# An antibody Fv modelled against 60S ribosomal protein L14

The binder covers a patch of 60S ribosomal protein L14 from Mesangiospermae where short strands, their adjoining loops and a helical region come together. The structures described here are models, and every statement about binding is a prediction drawn from them rather than a measurement.

Target sequence: MRYVEIGRLALVNYGKEYGRLLVIVDVIDQNKALVDAPDMVRSQMNLKRLSLTDIKIDIKRVPKKRALIEAMETAEGWNYQAGACKTQKGE

Starting Fv: VH: QVQLRESGPGLVKPSQTLSLTCTVSGDSITKSGQHWNWIRQRPGRGLEWIGYIDGSGETSYNPSLRSRIAISLETAKNQLSLRLSSVSAADTAIYYCARADPKLYRWNLVHFLAFWGQGTLVTVSS VL: DIQMTQSPSSLSASVGDRVTITCRASHNINFFLNWYQQKPGKAPKLLIYAASKLESGVPSRFSGSGSRTDFTLTISSLQPEDFAAYYCQQEYQNTWTFGQGTRLEIK

Residues are numbered sequentially along each chain, not by an antibody scheme. Binder residues are labelled heavy or light, and all others belong to the target.

Initially, CDR-H3 supplies most of the contact. Heavy Trp107 and heavy Leu109 form main-chain hydrogen bonds with Leu21 and Gly19 respectively, heavy Asn108 meets Arg20, and heavy Leu104 rests against Leu21 and Trp78. From CDR-L3, light Gln93 reaches Tyr18. Each mutant is made from, and compared with, the best design so far, called the incumbent.

(1) Phenylalanine in place of light Tyr92 renders the binder more potent in prediction. The tyrosine only grazes Gly15 and Tyr18, whereas the phenylalanine packs against Tyr18. Light Phe32 also gains contact with Tyr18, and light Gln93 gains a backbone hydrogen bond to it. Losing the hydroxyl may let these residues settle around the target's ring. This mutant becomes the incumbent.

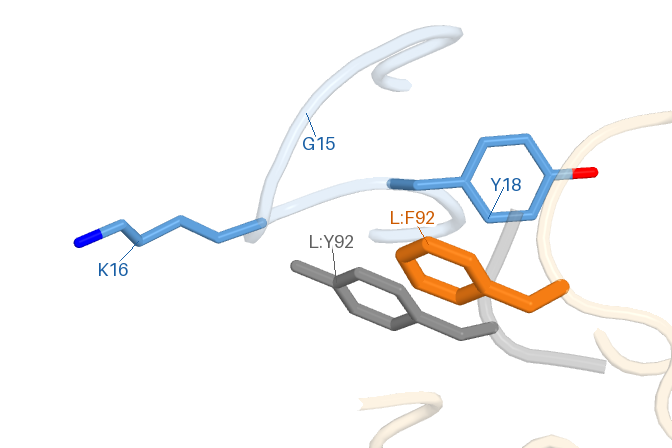
Phenylalanine (orange) in place of light Tyr92 (gray), with target residues Gly15, Lys16 and Tyr18 in blue. Only one of the repeated predictions is pictured each time, with dashes for its possible hydrogen bonds; the text goes by what most predictions agree on, which may be fewer bonds.

(2) Arginine in place of heavy Pro102 amounts to a large predicted setback. The proline, in CDR-H3, has no consistent contact with the target, yet the mutant cannot be placed reliably. Contacts do not explain this, though proline's rigid ring may help shape the loop.

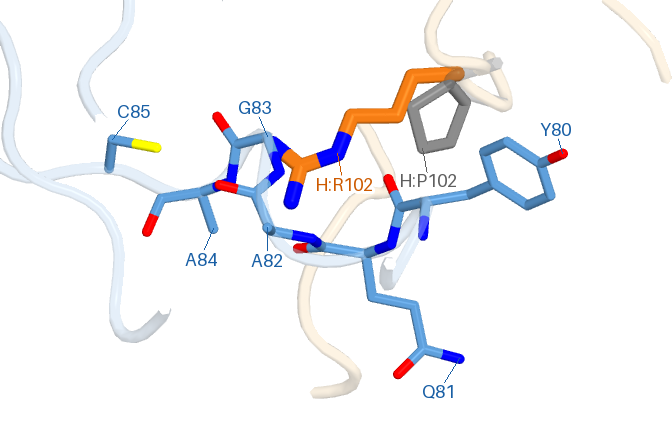
Arginine in place of heavy Pro102, overlaid on the incumbent's pose near Tyr80, Gln81 and Ala84.

(3) I would call phenylalanine in place of heavy Ser32 a heavy loss for predicted binding. This CDR-H1 serine merely brushes Ala84, and the mutant has no dependable binding geometry. A large ring may not fit at this edge of the interface.

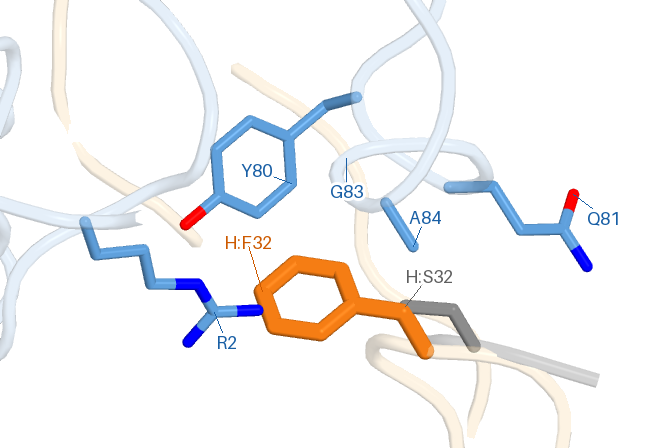
Phenylalanine in place of heavy Ser32, near Tyr80, Gln81 and Ala84.

(4) With alanine in place of light Gln93, computed binding is severely impaired. The glutamine lies against Tyr18 and makes a backbone hydrogen bond to it, while the mutant finds no convincing pose. A methyl group is probably too short to preserve the packing.

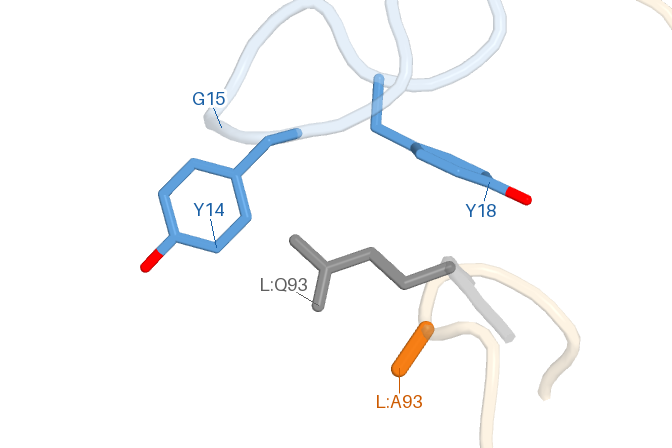
Alanine in place of light Gln93, overlaid on the incumbent's pose beside Tyr14, Gly15 and Tyr18.

(5) Against the incumbent, the mutant with phenylalanine in place of heavy Trp107 is expected to bind far more weakly. In the incumbent, the tryptophan spans Leu21, Pro38, Asp39, Met72 and Glu73. The mutant's placement is uncertain, suggesting that a single ring cannot adequately cover this broad surface.

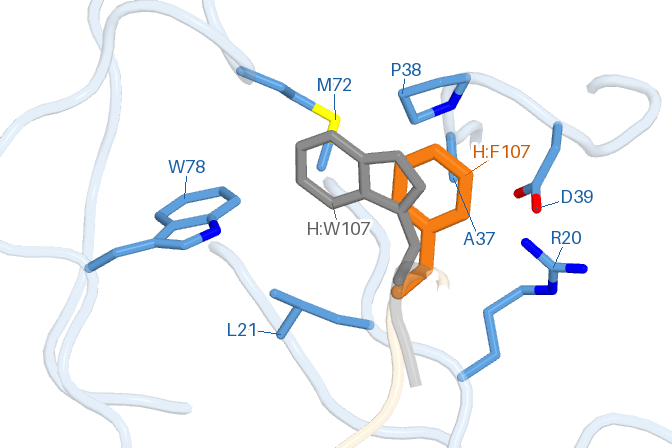
Phenylalanine in place of heavy Trp107, overlaid on the incumbent's pose among Leu21, Pro38, Asp39 and Met72.

(6) Proline in place of heavy Ser32 renders the modelled binder much less potent. No trustworthy pose emerges, and losing the faint contact with Ala84 hardly accounts for that. Proline, like phenylalanine, may disturb a local arrangement that suits a small polar residue.

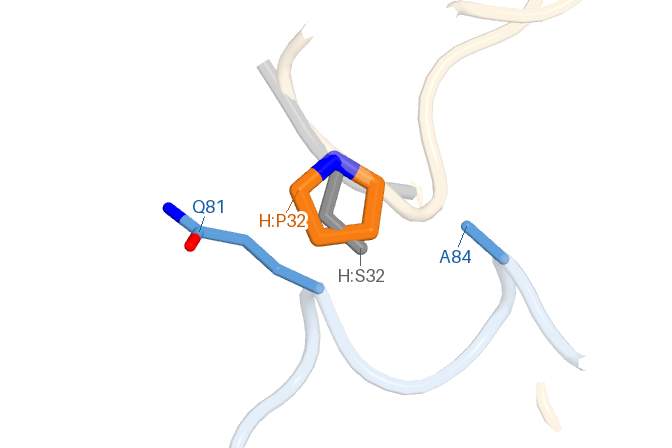
Proline in place of heavy Ser32, overlaid on the incumbent's pose near Gln81 and Ala84.

(7) For proline in place of heavy Leu104, the prediction is a major setback. The leucine lies against Leu21 and, in the incumbent's model, Tyr80, but the mutant does not settle clearly on the target. Proline offers less hydrophobic reach and constrains the backbone, and either could be responsible.

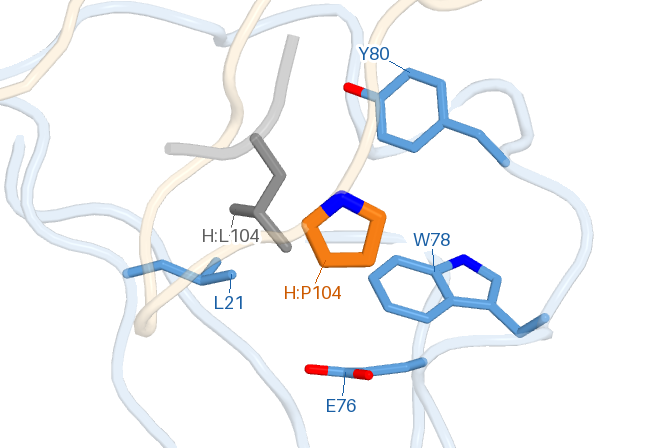
Proline in place of heavy Leu104, near Leu21, Trp78 and Tyr80.

(8) I would count methionine in place of heavy Pro102 as a large loss in computed binding. Again, changing a residue without persistent target contacts leaves the complex ill defined. Charged and neutral replacements fare alike, which points to loop conformation rather than charge.

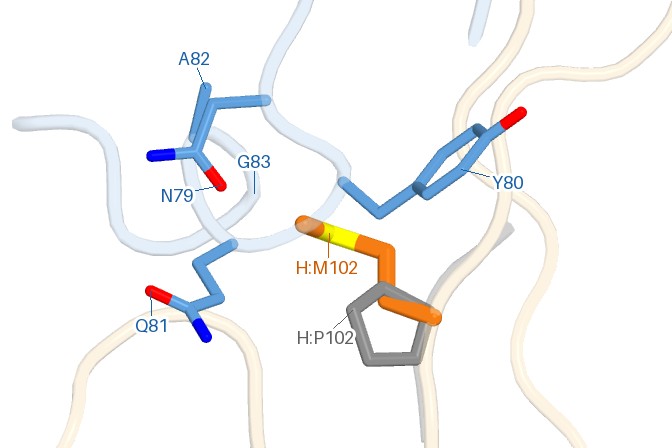
Methionine in place of heavy Pro102, overlaid on the incumbent's pose near Asn79, Tyr80 and Gln81.

(9) With arginine in place of heavy Ser32, predicted binding is sharply impaired. The slight touch on Ala84 gives way to an unreliable pose. Three very different replacements now share this result, so serine's small size or its hydroxyl may matter in a way the contacts do not reveal.

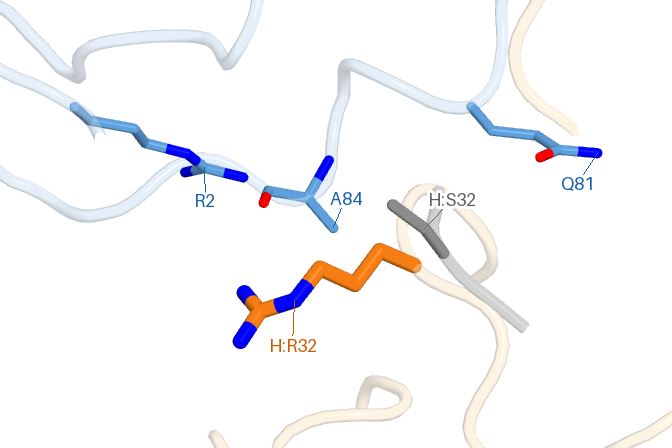
Arginine in place of heavy Ser32, overlaid on the incumbent's pose near Arg2, Gln81 and Ala84.

(10) Compared with the incumbent, the mutant with tyrosine in place of heavy Trp107 is predicted to bind more weakly. The pose shifts. Tyrosine retains the main-chain bond to Leu21 and the contacts with Pro38 and Asp39, and adds Trp78, but stops packing against Leu21, Met72 and Glu73. Its hydroxyl may explain why it fares better than phenylalanine, although neither appears to match the larger indole.

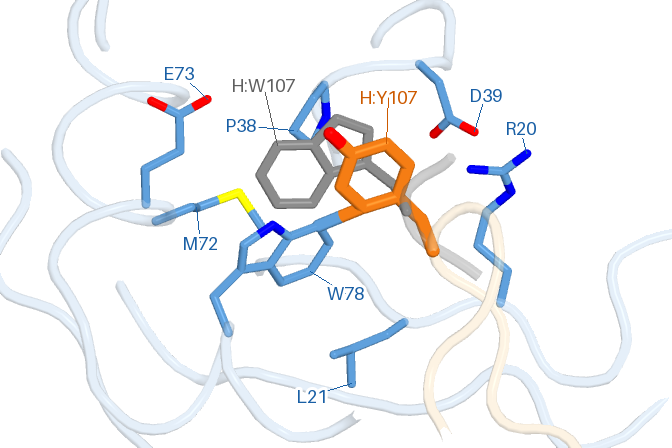
Tyrosine in place of heavy Trp107, among Leu21, Pro38, Asp39, Met72, Glu73 and Trp78.

(11) Phenylalanine in place of heavy Asn108 renders the binder more potent in the model. The asparagine touches Gly19 and Arg20 and hydrogen-bonds to the Arg20 backbone. Phenylalanine gives up that bond but lies along the whole stretch from Glu17 to Arg20, and the wider coverage seems to outweigh the loss. This mutant is the new incumbent.

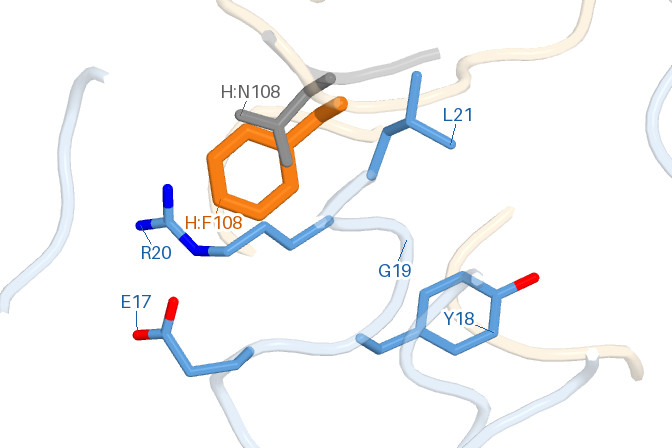
Phenylalanine in place of heavy Asn108, beside Glu17, Tyr18, Gly19 and Arg20.

(12) Aspartate in place of heavy Phe108 is a severe setback in predicted terms. The ring that covers Glu17 through Arg20 is gone, and no credible pose remains. Although Arg20 is a conceivable partner for an acid, a short carboxylate offers little packing and may be costly to bury near Glu17.

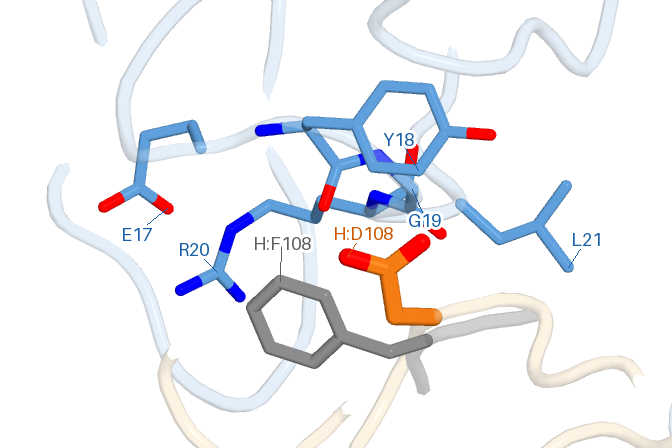
Aspartate in place of heavy Phe108, overlaid on the incumbent's pose beside Glu17, Tyr18, Gly19 and Arg20.

(13) I would call glutamate in place of light Gln93 a gain for expected binding. It keeps both of glutamine's interactions with Tyr18, adds packing against Tyr14 and forms a hydrogen bond to the Gly15 backbone. A carboxylate with the same reach as glutamine plausibly makes a better acceptor for this loop's main chain. The mutant takes over as incumbent.

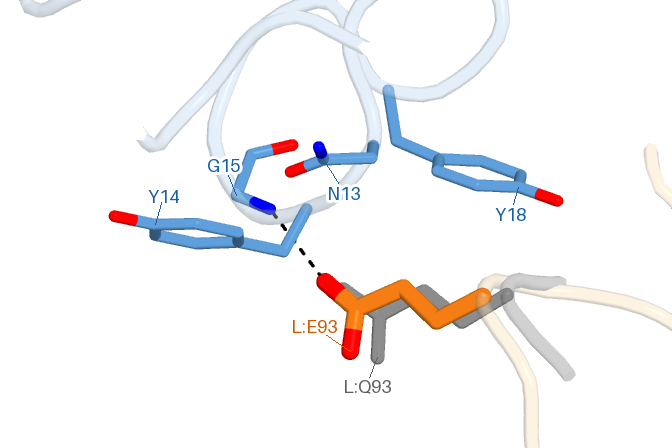
Glutamate in place of light Gln93, beside Tyr14, Gly15 and Tyr18.

(14) With isoleucine in place of heavy Leu104, modelled binding is essentially preserved. Both residues lie against Leu21 and Trp78, and isoleucine also reaches Asn79, without evident benefit. The site seems to accept either branched hydrophobic shape. The incumbent keeps its leucine.

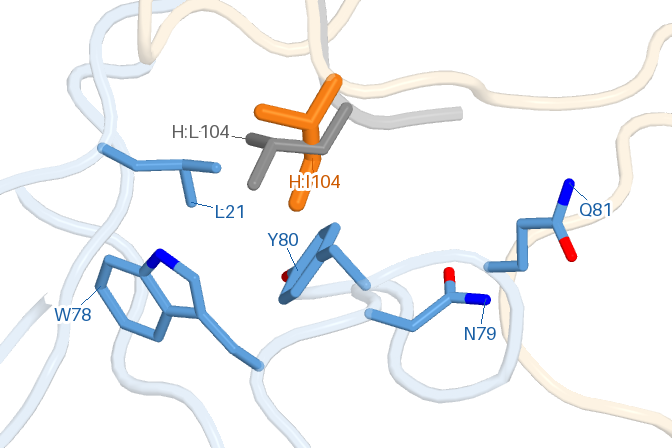
Isoleucine in place of heavy Leu104, near Leu21, Trp78 and Asn79.

(15) Relative to the incumbent, the mutant with serine in place of light Glu93 is predicted to bind much more weakly. Glutamate engages Tyr14, Gly15 and Tyr18, whereas the serine mutant cannot be positioned with confidence. Serine is polar but, like alanine, probably too short to reach across this loop.

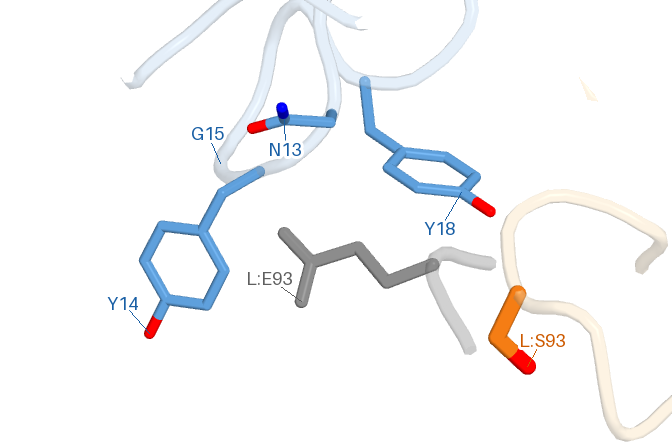
Serine in place of light Glu93, overlaid on the incumbent's pose beside Tyr14, Gly15 and Tyr18.

The best design overall is mutant 13, which carries light Phe92, heavy Phe108 and light Glu93. Its interface is modelled with confidence, and its predicted binding is far better than that of the starting Fv.

Final Fv: VH: QVQLRESGPGLVKPSQTLSLTCTVSGDSITKSGQHWNWIRQRPGRGLEWIGYIDGSGETSYNPSLRSRIAISLETAKNQLSLRLSSVSAADTAIYYCARADPKLYRWFLVHFLAFWGQGTLVTVSS VL: DIQMTQSPSSLSASVGDRVTITCRASHNINFFLNWYQQKPGKAPKLLIYAASKLESGVPSRFSGSGSRTDFTLTISSLQPEDFAAYYCQQEFENTWTFGQGTRLEIK

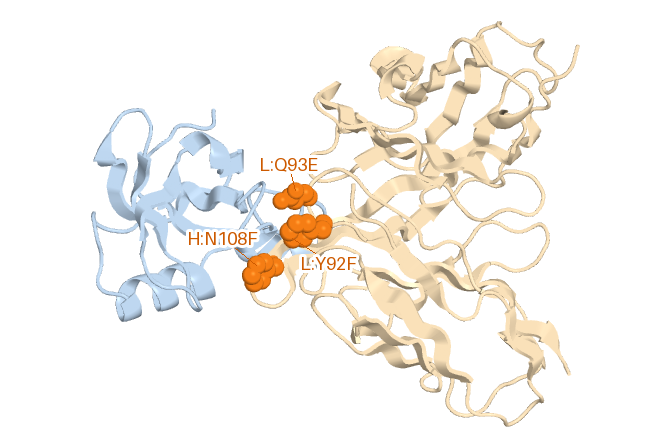
The final complex, with the target in pale blue, the binder in pale orange and the side chains that differ from the start as orange spheres.

The predictions favor a binder that follows the target's backbone at Gly19 and Leu21 and surrounds Tyr18. In the heavy chain, they favor tryptophan at 107 against Pro38, Glu73 and Trp78, phenylalanine at 108 along Glu17 to Arg20, and leucine or isoleucine at 104 against Leu21 and Trp78. In the light chain, they favor phenylalanine at 92 against Tyr18, and at 93 a long polar side chain, preferably glutamate, that reaches Tyr14 and the Gly15 backbone. Heavy Leu109, on Leu11 and Gly19, and light Phe32, on Tyr18, also form part of the interface, though neither is varied here.

The same predictions argue against smaller rings at heavy 107, aspartate at heavy 108, proline at heavy 104 and short side chains at light 93. They also favor retaining heavy Pro102 and heavy Ser32, which make little or no contact with the target yet tolerate none of the replacements tried.